# Nanobody design against an EfeO-type cupredoxin-like domain

The target was an EfeO-type cupredoxin-like domain-containing protein from Actinomycetes, possibly a single domain of it: MKPGAMVTVVNQDPVAHTVTAESGSGFDSGTINGNASGMFTAPTTPGTYRYICIFHSQMHGVLTVSP

The starting binder was a nanobody (VHH): EVQLVESGGGLVQPGGSLRLSCAASGRTSSLGGMAWFRQAPGQEREFVAGINLIDGRTLYADSVRGRFTNSRDNSKNTLYLQMNSLRAEDTAVYYCAANPPLVISRGGFYEQDYYWGQGTLVTVSS

The two are predicted to dock like this:
């Protein structure tokens, strides 16, 4: 995805989740309740960014920001 | 899949206005966001304006805030970019982009690729 892109998040699970960058200065959707939606803005610096759900340590992904 | 077709680009004088259109077709009900990006010669593609298709929130790059307005026609699946008070530095190829949401399901994260239009050239020159 491109720098600064708006990313909509749809939580289809019945429990709450987040999309939170591991790096601390990255993106954070905040809490998205079960069956609800939220959003975050992709970083403006190209790179790869690991992210997690802060409630579930096994849930992780990687966001790739391309110039 | 989703197809995006931009239109409305052209040559305009500084201080002038243009309205760009992006028509989306195909499986558009799965989209979560749409946006405009631009790329000037020798520069990287940069974000201009975006809209969250679920809640209607908009976001603008600082360089265009107050001059450009995103809007959409839900019945036509069309995103508009109204560009006012145009400057020479606004000269670029403008791209429409759309993305499905990031989906959380079954305890996992699922992303899909961005869709891109072909671009429409905007030239601001006296």
């Amino acid at each position: 995805m491109k720098p600064g892109a708006m990313v909509t998040v749809v939580n289809q699970d019945p429990v709450a989740h987040t999309v939170t960058a591991e790096s601390g200065s990255g993106f954070d959707s905040g809490t998205i309740n079960g069956n609800a939606s939220g959003m975050f803005t992709a970083p403006t610096t190209p790179g790869t960014y690991r992210y997690i759900c802060i409630f579930h340590s096994q849930m992780h992904g990687v966001l790739t920001v391309s110039p | 899949e989703v197809q995006l077709v931009e239109s409305g680009g052209g040559l305009v004088q500084p201080g002038g206005s243009l309205r760009l259109s992006c028509a989306a077709s195909g499986r558009t009900s799965s989209l979560g966001g749409m946006a405009w990006f631009r790329q000037a010669p020798g520069q990287e593609r940069e974000f201009v304006a975006g809209i969250n298709l679920i809640d209607g929130r908009t976001l603008y790059a600082d360089s265009v805030r107050g001059r450009f307005t995103n809007s959409r026609d839900n019945s036509k699946n069309t995103l508009y970019l109204q560009m006012n008070s145009l400057r020479a530095e606004d000269t670029a190829v403008y791209y429409c982009a759309a993305n499905p949401p990031l989906v959380i399901s079954r305890g996992g994260f699922y992303e899909q690729d961005y869709y891109w239009g072909q671009g429409t050239l905007v030239t601001v020159s006296s």

The site centred on the target strand from Gly4 to Asn11, with the flanking loops and nearby residues such as His17, Val19, Met39, Phe40, Tyr51 and Met59. The nanobody's CDR3 ran alongside this strand, with Leu102 and Ile104 making backbone hydrogen bonds to the target's Thr8, Val10 and Gln12. CDR1 and CDR2 also reached Thr8, while framework residues met the target's N-terminal end. Numbering is sequential along each chain and follows no antibody scheme.

All structures and binding outcomes here were computed, and none was measured.

## Arginine in place of Ser105

The candidate with arginine in place of Ser105, in CDR3, was predicted to bind about as well as the starting design. Serine had only grazed the target's Gln12 and Asp13, and arginine did likewise, forming no salt bridge with the aspartate. The binder's Ile54 gained packing on the target's Ser37, but the mutation was not kept.

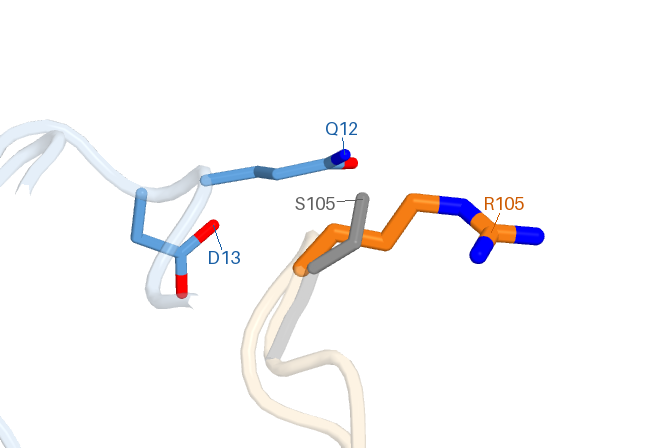
Arginine (orange) in place of Ser105 (gray), with the target's Gln12 and Asp13 in blue. These views use one predicted model apiece and draw its polar contacts as dashes; the text counts only contacts that most of the models share.

## Threonine in place of Gly32

Threonine in place of Gly32, in CDR1, was expected neither to help nor to hurt. It traded glycine's backbone hydrogen bond to the target's Thr8 for packing on Val10. The binder's Tyr114 gained a hydrogen bond to the backbone of target Met6, while Ile54 lost target Thr8 and Leu102 lost target Phe40. These changes may have cancelled out, and glycine stayed.

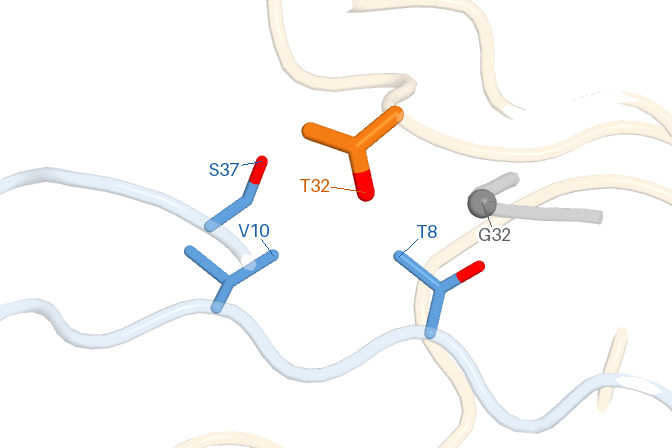
Threonine in place of Gly32, with the target's Thr8, Val10 and Ser37.

## Leucine in place of Ile54

By the score, leucine in place of Ile54 was level with the starting design. Both side chains packed on the target's Thr8 from CDR2, which suggested that this contact was indifferent to where the hydrocarbon branched. Isoleucine was retained.

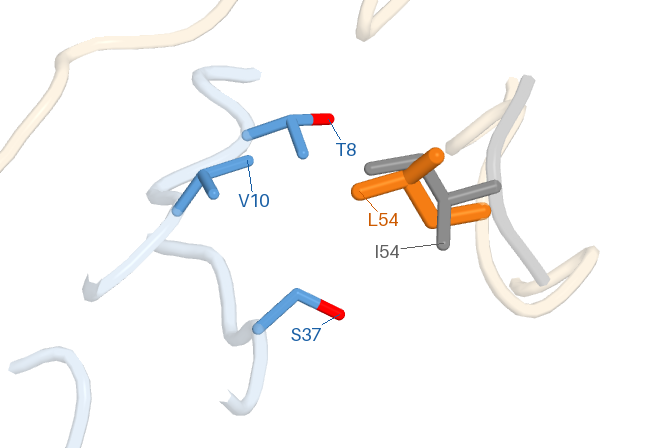
Leucine in place of Ile54, with the target's Thr8, Val10 and Ser37.

## Tyrosine in place of Phe109

Predicted binding was essentially unchanged with tyrosine in place of Phe109, in CDR3. Phenylalanine had packed on the target's Val19, Tyr51, Ile52, Cys53, Met59 and His60. Tyrosine kept most of that packing and hydrogen-bonded to the backbone of Thr18, Ile52 and Cys53, while the binder's Ile54 picked up target Ser37. The new bonds may only have repaid the cost of stripping water from the hydroxyl. The mutation was set aside.

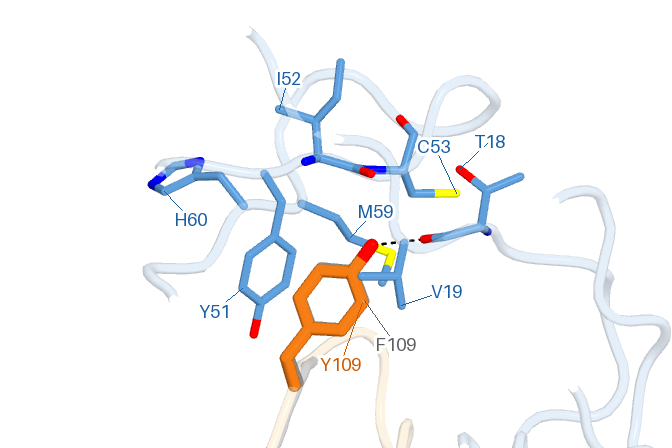
Tyrosine in place of Phe109, with target residues including Thr18, Tyr51, Ile52 and Cys53.

## Glutamate in place of Leu102

With glutamate in place of Leu102, the candidate was predicted to bind far worse and was dropped. This CDR3 leucine had paired its backbone with the target's Thr8 and Val10 and packed against Val9, Phe40 and Tyr51. The variant had no reliable bound structure, plausibly because a charge is costly to bury among such nonpolar neighbours.

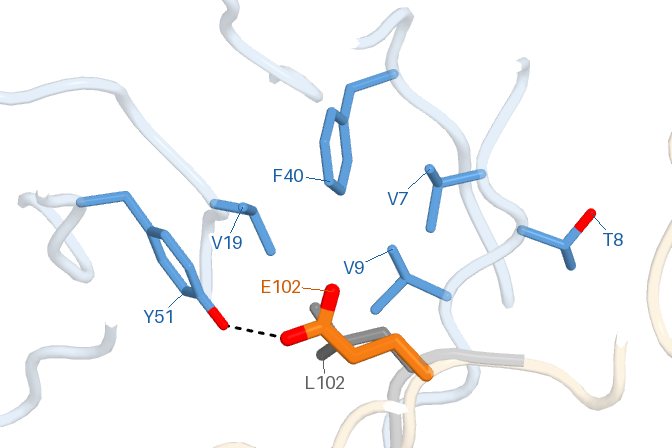
Glutamate in place of Leu102, with target residues including Val9, Phe40 and Tyr51.

## Serine in place of Ile104

Serine in place of Ile104 was far inferior by the score and was discarded. From CDR3, isoleucine had packed on the target's Val9, Asn11 and His17 while its backbone bonded to Val10 and Gln12. The serine variant could not be placed with confidence. A small polar side chain probably could not reproduce isoleucine's fit.

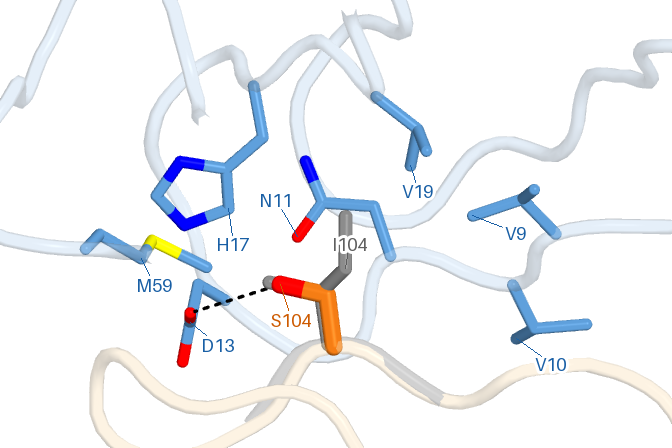
Serine in place of Ile104, with target residues including Val9, Asn11 and His17.

## Tyrosine in place of Asn52

Tyrosine in place of Asn52, in CDR2, was expected to hurt badly. Asparagine had hydrogen-bonded to the target's Thr8, and without it no dependable binding arrangement emerged. A large ring may not have fitted where several binder loops converged on that threonine. Asparagine stayed.

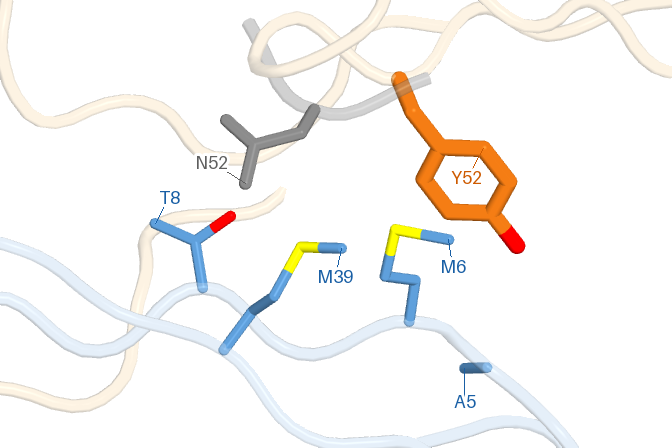
Tyrosine in place of Asn52, with the target's Ala5, Met6, Thr8 and Met39.

## Lysine in place of Leu102

The candidate carrying lysine in place of Leu102 was predicted to bind far worse than the starting design. As with glutamate, the complex became uncertain. Since both charges fared poorly, the likely need beside the target's Val9, Phe40 and Tyr51 was an uncharged, hydrophobic side chain, and leucine remained.

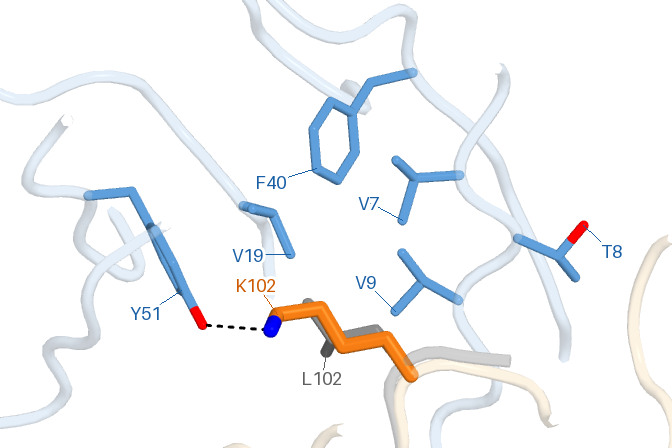
Lysine in place of Leu102, with target residues including Val9, Phe40 and Tyr51.

## Threonine in place of Ile104

Threonine in place of Ile104 was inferior by the score, though less drastically than serine. It too gave no trustworthy complex and was not adopted. Threonine shares isoleucine's branching next to the backbone, which suits an extended strand, but it is shorter and polar. Branching alone was apparently not enough against the target's Val9, Asn11 and His17.

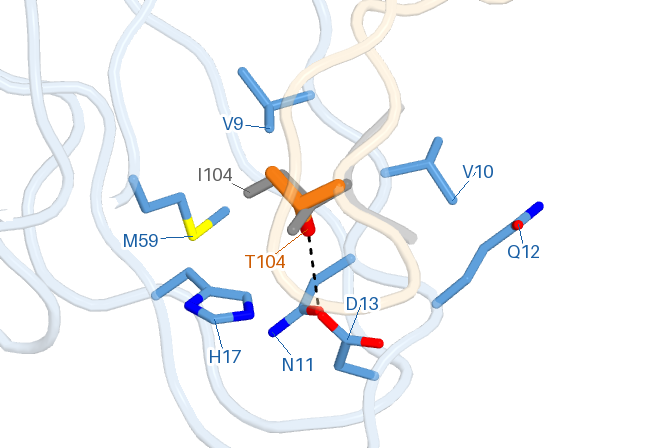
Threonine in place of Ile104, with target residues including Val9, Asn11 and His17.

## Serine in place of Gly107

Serine in place of Gly107, in CDR3, was predicted to bind better and became the best design so far. Glycine's backbone had hydrogen-bonded to the target's Asp13, whereas serine made no lasting contact. The binder's Arg106 also lost its backbone bond to Asp13, and Ile54 gained packing on target Ser37. These contacts did not explain the gain, although replacing a flexible glycine may have steadied the loop.

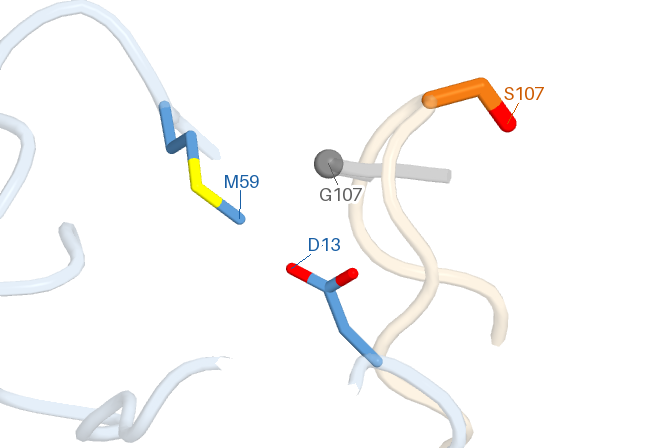
Serine in place of Gly107, with the target's Asp13 and Met59.

## Histidine in place of Ile104

Added to the Ser107 design, histidine in place of Ile104 was expected to hurt severely. Isoleucine's packing on the target's Val9, Asn11 and His17 gave way to an uncertain complex. A flat, polar ring seemed no better a match for this space than the small hydroxyl side chains, and it was rejected.

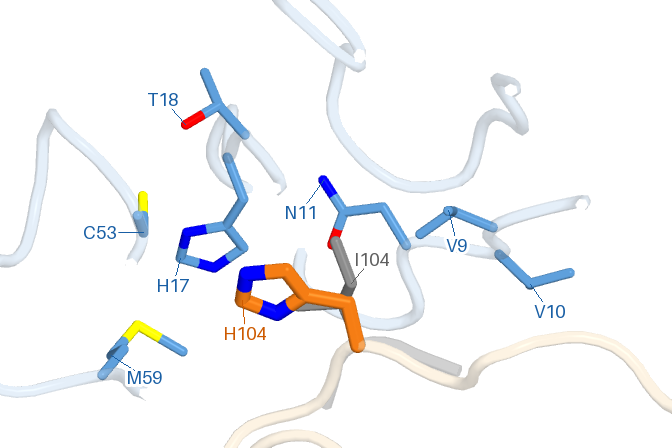
Histidine in place of Ile104, with target residues including Val9, Asn11 and His17.

## Alanine in place of Pro101

Predicted binding was far worse with alanine in place of Pro101. Proline had packed on the target's Thr8 and Val10, just ahead of the stretch of CDR3 that paired with the strand. The alanine variant found no convincing placement, perhaps because it gave up both that packing and the ring's restraint on the backbone. Proline was kept.

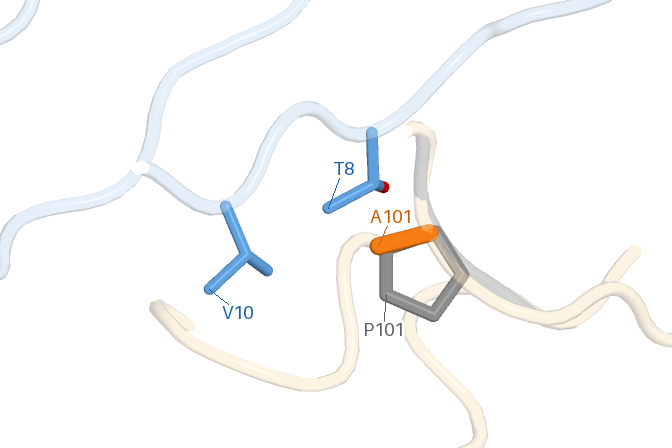
Alanine in place of Pro101, with the target's Thr8 and Val10.

## Tyrosine in place of Asp55

By the score, tyrosine in place of Asp55 was far inferior to the best design so far, and it went no further. This CDR2 aspartate had no persistent contact with the target, yet the variant lacked a reliable bound structure. Lost contacts could not account for this. The ring may have crowded the target near Ser37, or the aspartate may have helped shape its own loop.

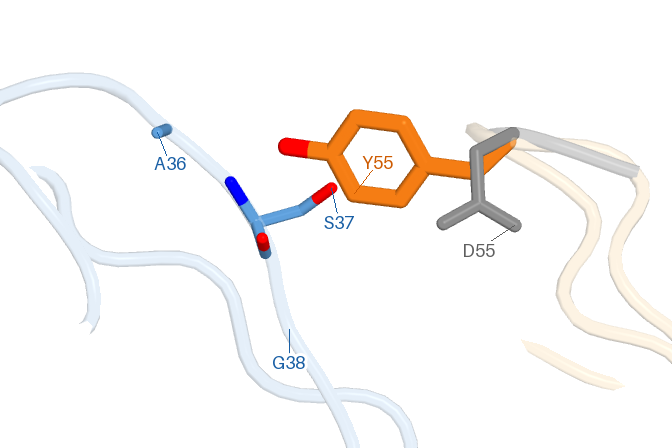
Tyrosine in place of Asp55, laid onto the earlier design's pose, with the target's Ala36, Ser37 and Gly38.

## Arginine in place of Gly50

Arginine in place of Gly50, in CDR2, was predicted to bind far worse and was abandoned. Glycine had only brushed the target's Met6, and with arginine the binder could not be positioned reliably. A light contact evidently did not guarantee spare room, and the long, charged side chain probably collided with the target or with neighbouring binder residues.

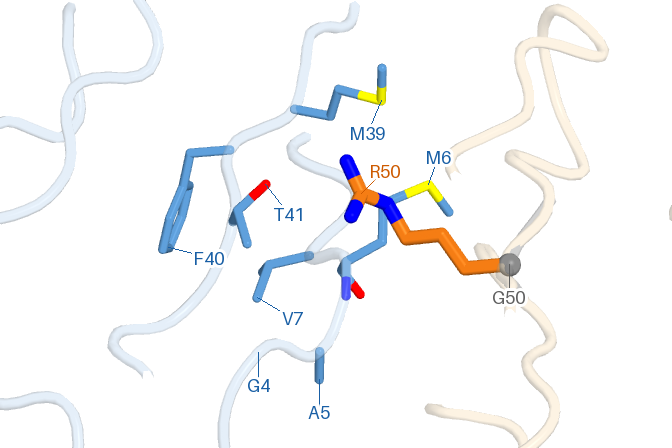
Arginine in place of Gly50, laid onto the earlier design's pose, with target residues including Met6, Met39 and Phe40.

## Leucine in place of Ile104

Leucine in place of Ile104 was expected to hurt greatly. It left the complex uncertain despite matching isoleucine in size and hydrophobicity. Together with serine, threonine and histidine, this suggested that the space by the target's Val9, Asn11 and His17 required both nonpolar bulk and isoleucine's particular branching. Isoleucine stayed.

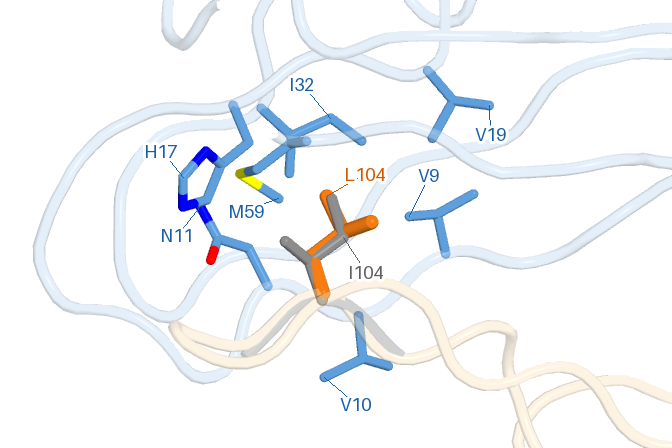
Leucine in place of Ile104, with target residues including Val9, His17, Val19 and Met59.

## Threonine in place of Arg57

The candidate with threonine in place of Arg57, in CDR2, was inferior by the score and was not kept. Threonine still packed on the target's Met39, but other contacts shifted. The binder's Phe37 moved from target Lys2 to Gly4, its Ile54 moved from target Thr8 to Val10, and its Phe47 lost target Ala5. Binder Asp55 gained a hydrogen bond to target Ser37. The shorter side chain may have let the nanobody settle less favourably.

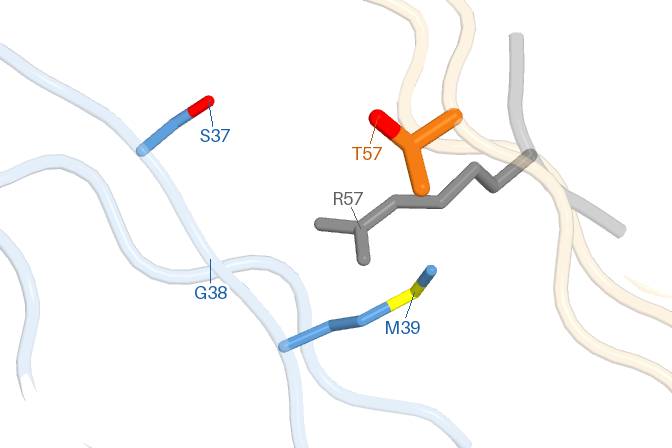
Threonine in place of Arg57, with the target's Ser37, Gly38 and Met39.

## Serine in place of Gln112

Serine in place of Gln112, in CDR3, was expected to help, and it joined Ser107 in the best design so far. Neither glutamine nor serine held a steady contact with the target. However, the binder's Arg106 gained a salt bridge with target Asp13, and its Glu111 gained a hydrogen bond to target Tyr51. The benefit was probably indirect, arising from how the loop presented these charged residues.

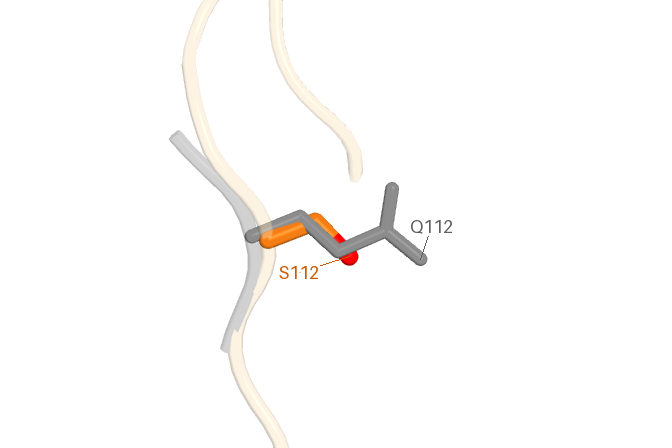
Serine in place of Gln112, with no target residue close enough to be drawn.

## Threonine in place of Phe109

With threonine in place of Phe109, the candidate was predicted to bind better than the design carrying Ser107 and Ser112, and the mutation was kept. Phenylalanine's broad packing shrank to the target's Tyr51 alone, to which threonine also hydrogen-bonded. The binder's Ile104 now reached target Val19 and Met59, both previously touched by the ring, and Arg106 regained its backbone bond to target Asp13. Binder Asn52 lost packing on target Thr8, and Glu111 lost its bond to target Tyr51.

Removing the ring may have let Ile104 seat more fully. That would fit the neutral result for tyrosine, which kept the ring, although it was tried in the starting design.

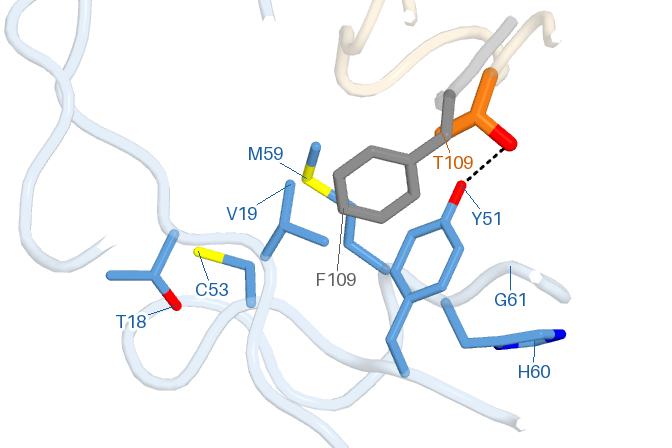
Threonine in place of Phe109, with target residues including Val19, Tyr51 and Met59.

## The resulting design

The best design overall carried serine in place of Gly107, threonine in place of Phe109 and serine in place of Gln112, all in CDR3. It was predicted to bind far better than the start, and its interface was modelled with confidence.

Its sequence was: EVQLVESGGGLVQPGGSLRLSCAASGRTSSLGGMAWFRQAPGQEREFVAGINLIDGRTLYADSVRGRFTNSRDNSKNTLYLQMNSLRAEDTAVYYCAANPPLVISRSGTYESDYYWGQGTLVTVSS

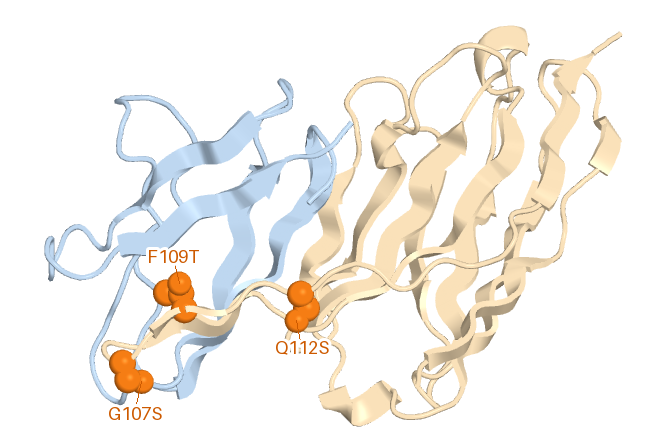
The final complex, with the target in pale blue, the binder in pale orange and the side chains that differ from the start as orange spheres.

## What the target wanted from a binder

The predictions favoured a CDR3 that paired its backbone with the target's Thr8, Val10 and Gln12 and anchored that pairing with hydrophobic side chains. On the binder, this meant proline at 101, leucine at 102 against the target's Val7, Val9, Val19 and Phe40, and specifically isoleucine at 104 against the target's Val9, Asn11, His17, Val19 and Met59.

Further along CDR3, the predictions preferred small polar residues: serine at 107 and 112, and threonine at 109 to meet the target's Tyr51. The binder's Arg106 supplied a salt bridge to target Asp13, and its Arg57 was preferred to threonine against target Met39. Binder Phe37, Phe47, Tyr114 and Trp116 covered the target's N-terminal end, though they were never varied.

The changes to avoid, by these predictions, were charge at binder position 102, alanine at 101, even close substitutes for Ile104, and bulky side chains at 50, 52 or 55 in CDR2. Extra contacts alone did not reliably improve predicted binding, and a residue that made few or none could still matter.